Target, a phage tail protein from Enterobacteriaceae: MNLTENVKVSTLSVLNNIQPVTNSLSTGRGRDVFSLVTFDYQLEAANYSGNSRLKGQFNMEFLVSPMPGNKQPLSGYDEIVQYFDDNYLPVFIGNNINVLWVNYGSSTLITDKTTGSSSIVFTINIEAIEKRI

Starting antibody Fv, heavy and light variable domains: VH: EVQLQQSGAELVRAGSSVKMSCKASGYTFTDDRMNWVKQRPGQGLEWIGYINPDNGNTKYNEKFKGKTTLTVDKSSSTAYMQLRSLTSEDSAVYFCARAPYSSGLNLFDYWGQGTTLTVSS VL: DIQMTQTTSSLSASLGDRVTISCRASQDIGVALNWYQQKPDGTVKLLIYYVSYLQSGVPSRFSGSGSGTDYSLTISNLEQEDIATYFCQQKKTGQWTFGGGTKLEIK

Here is the predicted structure of the unmutated complex.
Amino acid sequence: MNLTENVKVSTLSVLNNIQPVTNSLSTGRGRDVFSLVTFDYQLEAANYSGNSRLKGQFNMEFLVSPMPGNKQPLSGYDEIVQYFDDNYLPVFIGNNINVLWVNYGSSTLITDKTTGSSSIVFTINIEAIEKRI
Amino acid sequence: EVQLQQSGAELVRAGSSVKMSCKASGYTFTDDRMNWVKQRPGQGLEWIGYINPDNGNTKYNEKFKGKTTLTVDKSSSTAYMQLRSLTSEDSAVYFCARAPYSSGLNLFDYWGQGTTLTVSS
Amino acid sequence: DIQMTQTTSSLSASLGDRVTISCRASQDIGVALNWYQQKPDGTVKLLIYYVSYLQSGVPSRFSGSGSGTDYSLTISNLEQEDIATYFCQQKKTGQWTFGGGTKLEIK
Repeated sequence: MNLTENVKVSTLSVLNNIQPVTNSLSTGRGRDVFSLVTFDYQLEAANYSGNSRLKGQFNMEFLVSPMPGNKQPLSGYDEIVQYFDDNYLPVFIGNNINVLWVNYGSSTLITDKTTGSSSIVFTINIEAIEKRI
Repeated sequence: EVQLQQSGAELVRAGSSVKMSCKASGYTFTDDRMNWVKQRPGQGLEWIGYINPDNGNTKYNEKFKGKTTLTVDKSSSTAYMQLRSLTSEDSAVYFCARAPYSSGLNLFDYWGQGTTLTVSS
Repeated sequence: DIQMTQTTSSLSASLGDRVTISCRASQDIGVALNWYQQKPDGTVKLLIYYVSYLQSGVPSRFSGSGSGTDYSLTISNLEQEDIATYFCQQKKTGQWTFGGGTKLEIK
């Protein structure tokens, strides 16, 4: 699996562990829908002492939409980012990715004027390099 | 309130270079990516690339690598695009367009008025 | 690269008509689909982003729909000011590519 696909899969793996209902949903069972809107990246060769490894910057944009029928997601932006920040590193290490930095850009709410439902848009930005085997 | 004011029309000879500008106002220039788009009649719109004004990082459409250099001047909130080795294929209208990336949105919400480039032999 | 196809390059309709403009992606782009309007004077503005979200200031007669590879823009009550060329754009990954445009004229 190349660095690009590996970063994408690892990021999605961490986010997939967020149960939008990890807080007890004493009132029901709703799941927010996480969508990867954009996966943008730039790669370069990193020539380190006899090895050619890929290094990249990855910019990912996500849309979190409420379950049909709900007016807004059950998860909040701060909760999502905190979970990712707390849990991403073991996943990336386990997938042989050396993370150089993670940046949580910003978030906004967007509203579907037809339904009145709100969704969260946010970014995760990562610089990473292939781990030496 | 967001405005992108582009430099005026250019008439240049084939083989030369040109540098056009896009001055931004009404927002924090370093927060958002600046994109450039080419439009020729009959060929529609082509994305050229973007620059992140905060750190100078660029991404180019492969078709425009080697042809194009994107730069910024943070102090004047101005983005620049240089085209080199001009040919008649470079005659087009060129737009700058903001992507409000600081808001997590990957779209072109404000466009400059366009700069017309005519390349003469 | 993801190719965006608008098979109808020009379309004529009467004032008050319901008009639908189609856009097809060469692969699944999910919600990463935007629509832009270019007026005859050359000015460009964003109409709809992420398939169906209206940009601020865009009249409610504009709507967007679609998923996977097939997307559409609908104008429900055509007005004179809607004379323009409409472009779809994918921003899923790679090169940010546009459709060829659909020029809308009033008959």

The site is mostly β-strand. The heavy chain meets target Thr38, Asp40, Gln42 and Ser106, while the light chain covers target Val37 and the stretch from Ile110 to Lys113. Both reach target Glu61 and Val121. Residues are numbered sequentially along each chain, not by an antibody scheme.

All structures and binding effects here come from computation, not measurement. Each trial is compared with the parent, the best design up to that point.

## Light Lys92Ala

Light Lys92, in CDR-L3, hydrogen-bonds to the backbone of target Leu36 and pairs backbone to backbone with target Phe39. The predicted call for alanine: it enhances binding, and the variant becomes the parent.

The Phe39 bond, which needs no side chain, survives, while the Leu36 bond goes. Light Tyr50 gains packing on target Leu63 and Ile110, and light Lys91 on Val37. The heavy chain loses its contacts with target Gln42 and a backbone bond to Glu61. The smaller residue may let the light chain settle against the hydrophobic surface.

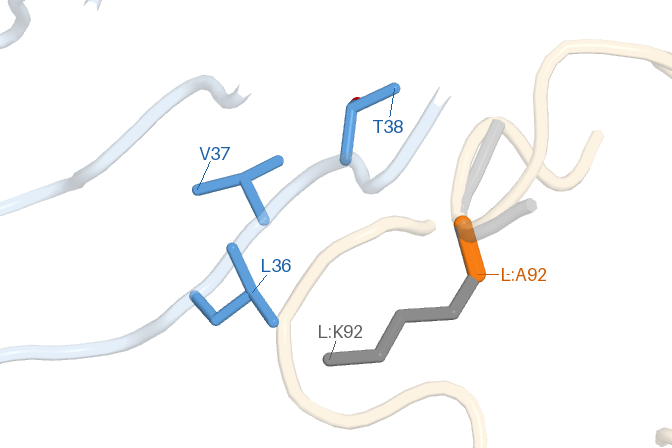
Light Lys92Ala near target Leu36, Val37 and Thr38, with the old side chain gray, the new one orange and target residues blue. The close-ups each come from a single predicted structure, whose polar contacts are dashed; the text counts only contacts that most of the models share.

## Heavy Tyr101Phe

Heavy Tyr101, in CDR-H3, only grazes target Ser106 and Asn125. Removing its hydroxyl is predicted to be inconsequential for binding, and the parent stays.

Phenylalanine has no steady target contact, though heavy Ser103 gains a backbone hydrogen bond to target Thr108 and light Tyr50 packs on Glu61. The hydroxyl probably contributes little.

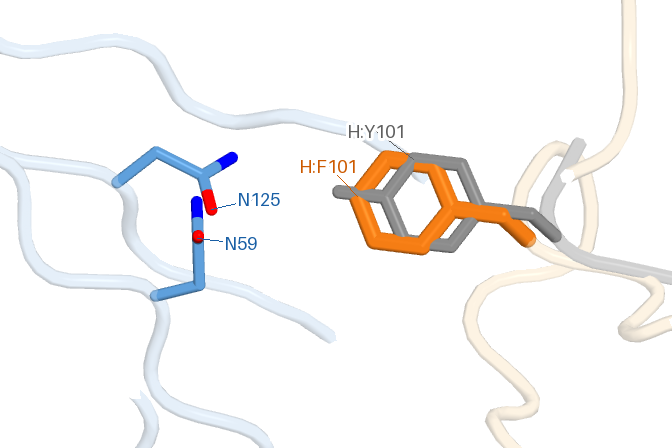
Heavy Tyr101Phe with target Asn59 and Asn125.

## Heavy Leu105Trp

Heavy Leu105, in CDR-H3, packs against target Thr108 and Val121. Following the change to tryptophan, the antibody is expected to bind far less tightly, so leucine stays.

Tryptophan loses that packing and merely brushes target Asn125. New hydrogen bonds from heavy Tyr50 to target Asp40 and heavy Asn106 to target Thr38 do not compensate. The indole is probably too bulky for the space leucine fills.

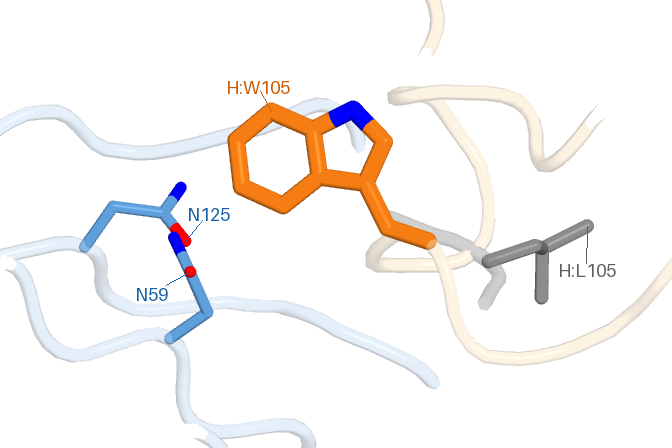
Heavy Leu105Trp with target Asn59 and Asn125, the old binder overlaid on the new pose.

## Light Tyr49Phe

Light Tyr49, a framework residue just before CDR-L2, rests on target Ile110. Phenylalanine does nothing to predicted binding and is not adopted.

The ring still lies against Ile110, a nonpolar contact that appears to have no use for the hydroxyl.

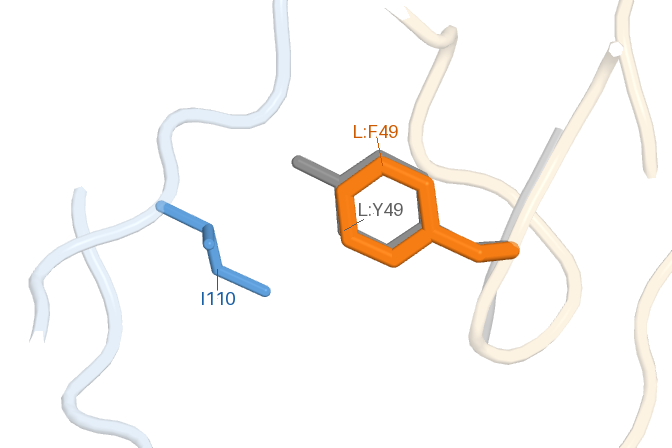
Light Tyr49Phe beside target Ile110.

## Light Asp28Gly/Tyr53His

Light Asp28, in CDR-L1, skims target Asn23. Light Tyr53, in CDR-L2, lies across target Ile110, Thr111 and Asp112 and hydrogen-bonds to Ser119. The pair is very harmful to predicted binding and is dropped.

The variant cannot be placed reliably on the target. Histidine is shorter and more polar than tyrosine and may not span the same surface, but this trial cannot separate its effect from the glycine's.

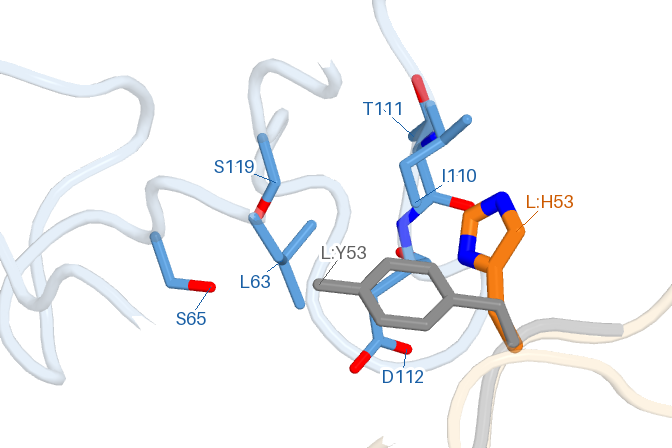
Light Tyr53His overlaid on the parent's pose, with target Ile110, Thr111, Asp112 and Ser119.

## Heavy Met34Ile/Pro100Asp

Neither heavy Met34, in CDR-H1, nor heavy Pro100, in CDR-H3, is in steady contact with the target. With both changes the antibody is predicted to bind more tightly, and it becomes the parent.

The new residues make no lasting contact either, so contacts do not explain the gain. An effect on loop shape or support is possible, and neither change can be credited alone.

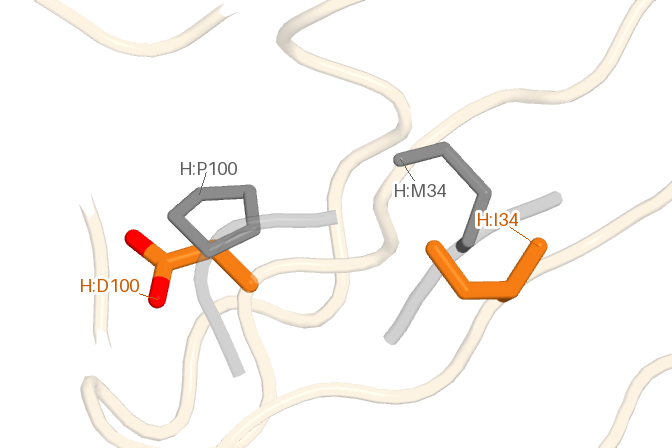
Heavy Met34Ile/Pro100Asp, with no target residue close enough to draw.

## Heavy Phe108Met

Heavy Phe108, at the base of CDR-H3, makes no regular contact with the target. The computed call for methionine: it enhances binding, and the change is carried forward.

Methionine also stays off the target. Heavy Lys59 now packs on target Asp40, and heavy Asn106 takes over from light Tyr50 in hydrogen-bonding to target Glu61. A more flexible side chain beneath the loop may let it sit slightly differently.

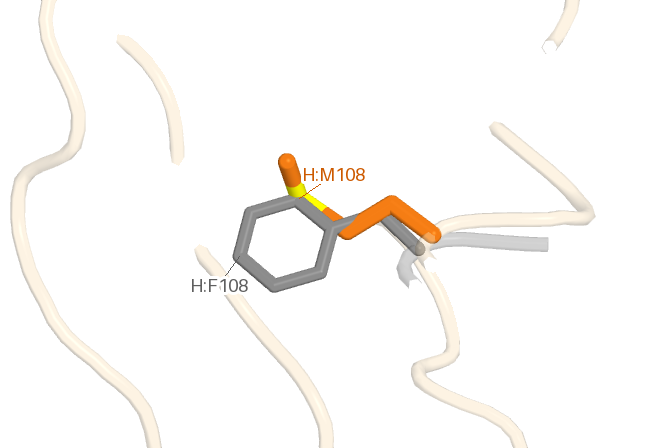
Heavy Phe108Met, with no target residue within drawing range.

## Light Ser56Glu

Light Ser56, in CDR-L2, makes glancing contact with target Lys113. For predicted binding, glutamate is inconsequential, and the parent is unchanged.

Glutamate does form a salt bridge with Lys113. That lysine sits in a loop at the edge of the site, where a charge pair may gain little over contact with water.

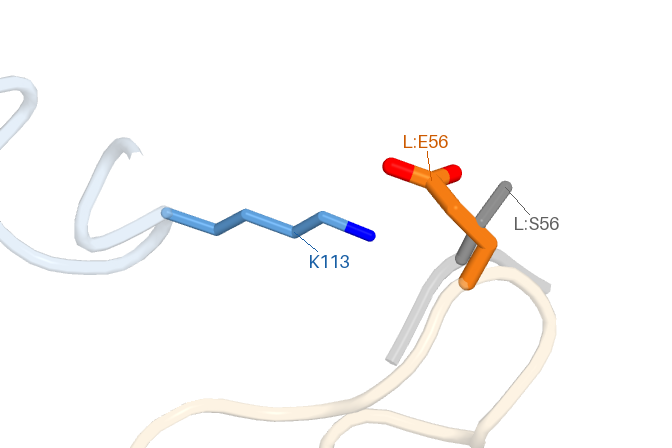
Light Ser56Glu beside target Lys113.

## Heavy Tyr101Phe/Leu105Asn

In this parent, heavy Tyr101 grazes target Ser106, and heavy Leu105 packs on target Thr108, Ile110 and Val121. After both changes the antibody is expected to bind less tightly, and neither is kept.

Phenylalanine again has no steady contact, and asparagine only skims target Glu61 and Val121. Heavy Ser103 picks up Thr108, and the Glu61 hydrogen bond returns to light Tyr50. Since Tyr101Phe was neutral on an earlier parent, the likelier cause is a polar amide replacing leucine on a largely nonpolar patch.

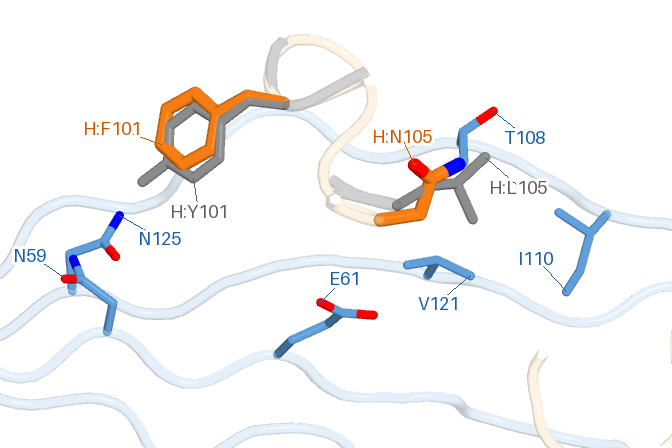
Heavy Tyr101Phe/Leu105Asn with target Glu61, Thr108, Ile110, Val121 and Asn125.

## Light Leu54Tyr

Light Leu54, in CDR-L2, is only just in contact with target Lys113. Tyrosine leaves predicted binding about where it is, so the parent stands.

The ring packs against Lys113, while heavy Leu105 loses its packing on target Thr108. The two may offset each other, or contact with this lysine may simply matter little.

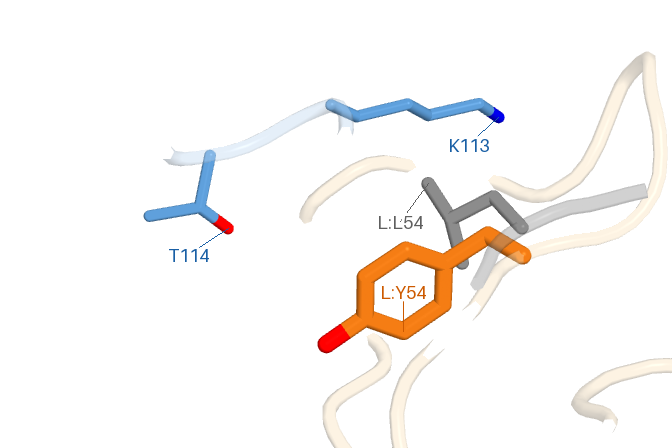
Light Leu54Tyr with target Lys113 and Thr114.

## Light Tyr50Asp/Lys91Gln

Light Tyr50, in CDR-L2, covers target Val37, Leu63 and Ile110. Light Lys91, in CDR-L3, packs on Val37, hydrogen-bonds through its backbone to target Thr38 and forms a salt bridge with Glu61. Together the changes are predicted to be severely harmful and are discarded.

No dependable bound structure emerges. Aspartate would put a negative charge on hydrophobic surface near Glu61, just as glutamine removes that glutamate's positive partner. Either or both could be responsible.

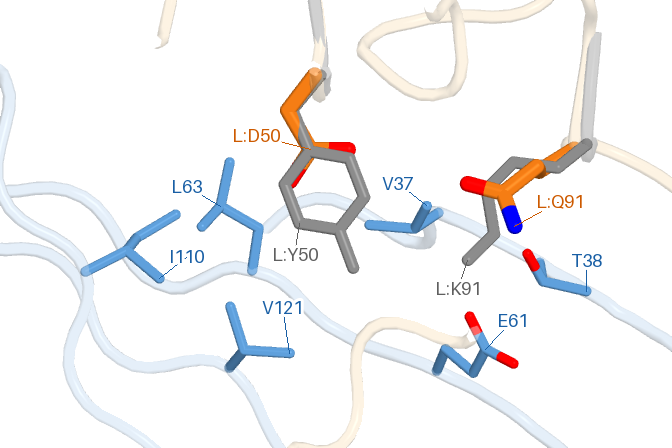
Light Tyr50Asp/Lys91Gln overlaid on the parent's pose, with target Val37, Thr38, Glu61, Leu63 and Ile110.

## Heavy Gly104Tyr and light Tyr53Arg

Heavy Gly104, in CDR-H3, hydrogen-bonds through its backbone to target Ser106. Light Tyr53 spans target Ile110 to Asp112 and bonds to Ser119. With both replaced, the antibody is modelled to bind less tightly, and the parent stays.

The new heavy tyrosine packs on target Gly105, Ser106, Ser107 and Thr123 and bonds to the Ser106 backbone. Arginine keeps Ile110 and Ser119 but loses Thr111 and Asp112. Losing the flat ring may outweigh the added contacts, though replacing a flexible glycine could carry its own cost.

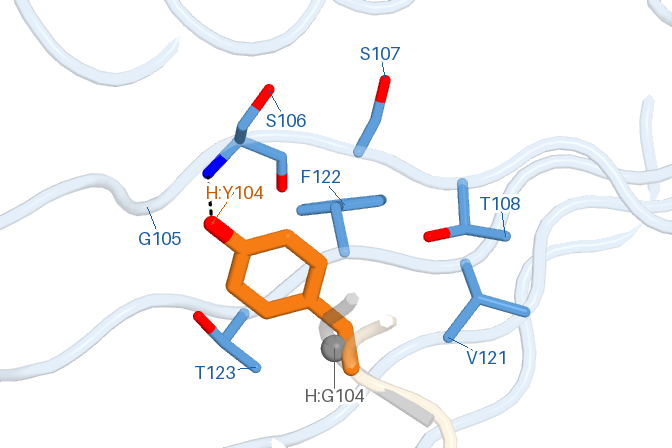
Heavy Gly104Tyr with target Gly105, Ser106, Ser107 and Thr123.

## Light Thr93Val

Light Thr93, in CDR-L3, lightly touches target Thr38 and Phe39. The predicted call for valine: it reduces binding, so threonine stays.

Valine brushes only Phe39, and heavy Gly104 loses its backbone bond to target Ser106. The two side chains are similar in shape, which suggests a role for the hydroxyl, but the local contacts do not show one.

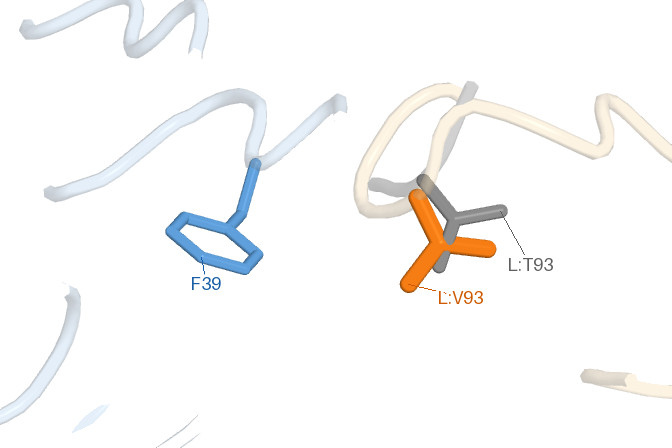
Light Thr93Val beside target Phe39.

## Light Tyr53Ser

Light Tyr53, with its ring on target Ile110, Thr111 and Asp112 and its bond to Ser119, is changed alone here. Serine is highly harmful to predicted binding and is not kept.

The variant has no well-defined position on the target. Serine retains a hydroxyl but probably lacks the reach and surface for these contacts. This isolates the importance of the tyrosine and fits the losses in the histidine and arginine variants.

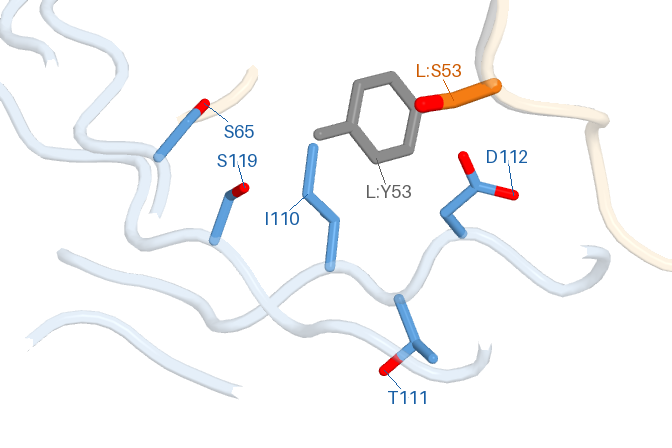
Light Tyr53Ser overlaid on the parent's pose, with target Ile110, Thr111, Asp112 and Ser119.

## Heavy Ser103Arg

Heavy Ser103, in CDR-H3, skirts target Ser106, Ser107 and Thr108. With arginine, the antibody is expected to bind about as tightly as the parent, which is retained.

Arginine extends the faint contact to target Leu109, and the Glu61 hydrogen bond shifts from heavy Asn106 to light Tyr50. This uncharged stretch seems to offer arginine no firm partner.

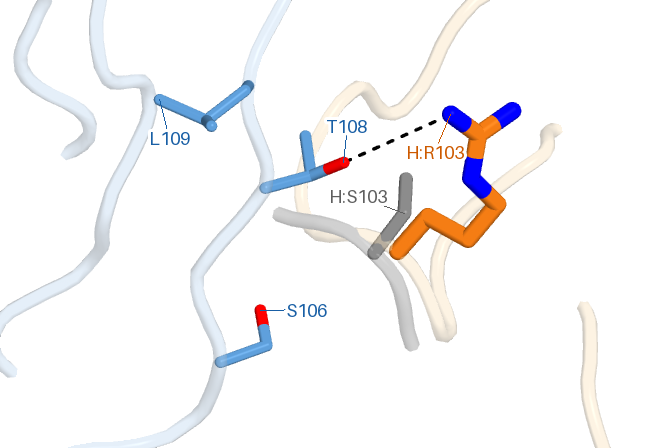
Heavy Ser103Arg with target Ser106, Thr108 and Leu109.

## Heavy Ser102Ile and light Tyr49Ile

Heavy Ser102, in CDR-H3, grazes target Ser106, and light Tyr49 rests on target Ile110. The pair makes no real difference to predicted binding and is not adopted.

Heavy Ile102 still only grazes Ser106, light Ile49 loses steady contact, and the Glu61 bond again passes to light Tyr50. The ring at light 49 may be dispensable because other residues also cover Ile110, although compensation between the changes cannot be excluded.

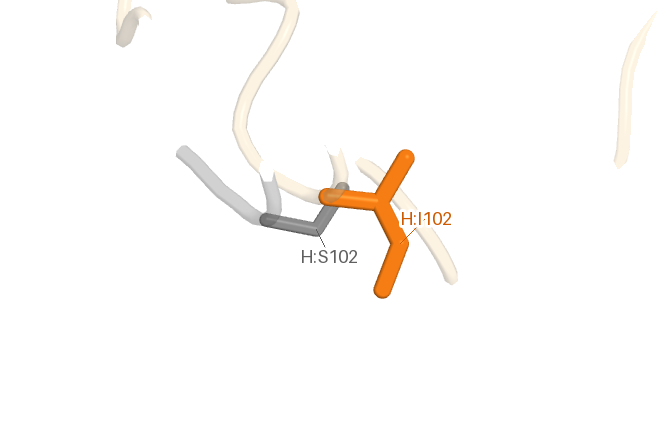
Heavy Ser102Ile, with no target residue near enough to show.

## What the target favors

The best design carries light Lys92Ala and heavy Met34Ile/Pro100Asp/Phe108Met. It is predicted to bind far better than the start, with a confidently modelled interface.

Its sequence: VH: EVQLQQSGAELVRAGSSVKMSCKASGYTFTDDRINWVKQRPGQGLEWIGYINPDNGNTKYNEKFKGKTTLTVDKSSSTAYMQLRSLTSEDSAVYFCARADYSSGLNLMDYWGQGTTLTVSS VL: DIQMTQTTSSLSASLGDRVTISCRASQDIGVALNWYQQKPDGTVKLLIYYVSYLQSGVPSRFSGSGSGTDYSLTISNLEQEDIATYFCQQKATGQWTFGGGTKLEIK

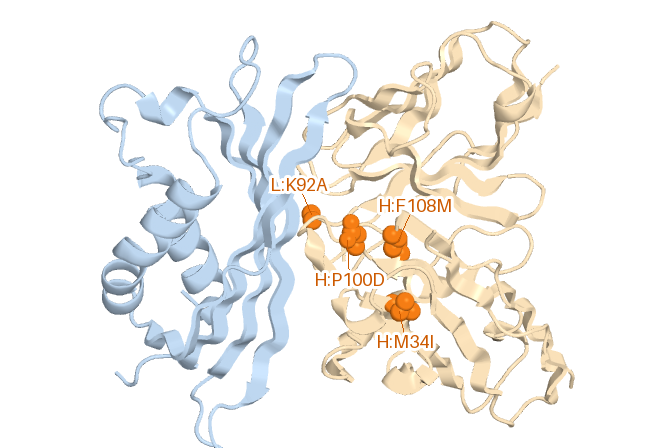
The final complex, with the target pale blue, the antibody pale orange and side chains that differ from the start as orange spheres.

The predictions favor close coverage of the hydrophobic surface formed by target Val37, Leu63, Ile110 and Val121. That means tyrosine at light 53, which also reaches target Ser119, and a medium aliphatic side chain, leucine, at heavy 105. Light Tyr50 and Lys91, tested only together, supply a ring for this surface and a positive charge for target Glu61. Light 92 does better with small alanine, holding target Phe39 through its backbone, and light 93 prefers threonine to valine. The model also retains light Val31 and Ala32 on target Val37 and heavy Lys59 paired with target Asp40, though these were never varied.

Changes to avoid are those that remove the ring at light 53, make heavy 105 bulky or polar, or strip light 50 and 91 of their ring and charge together. Added contact with target Lys113 brings no predicted gain, whereas changes off the contact surface, in CDR-H1 and at the ends of CDR-H3, can improve predicted binding.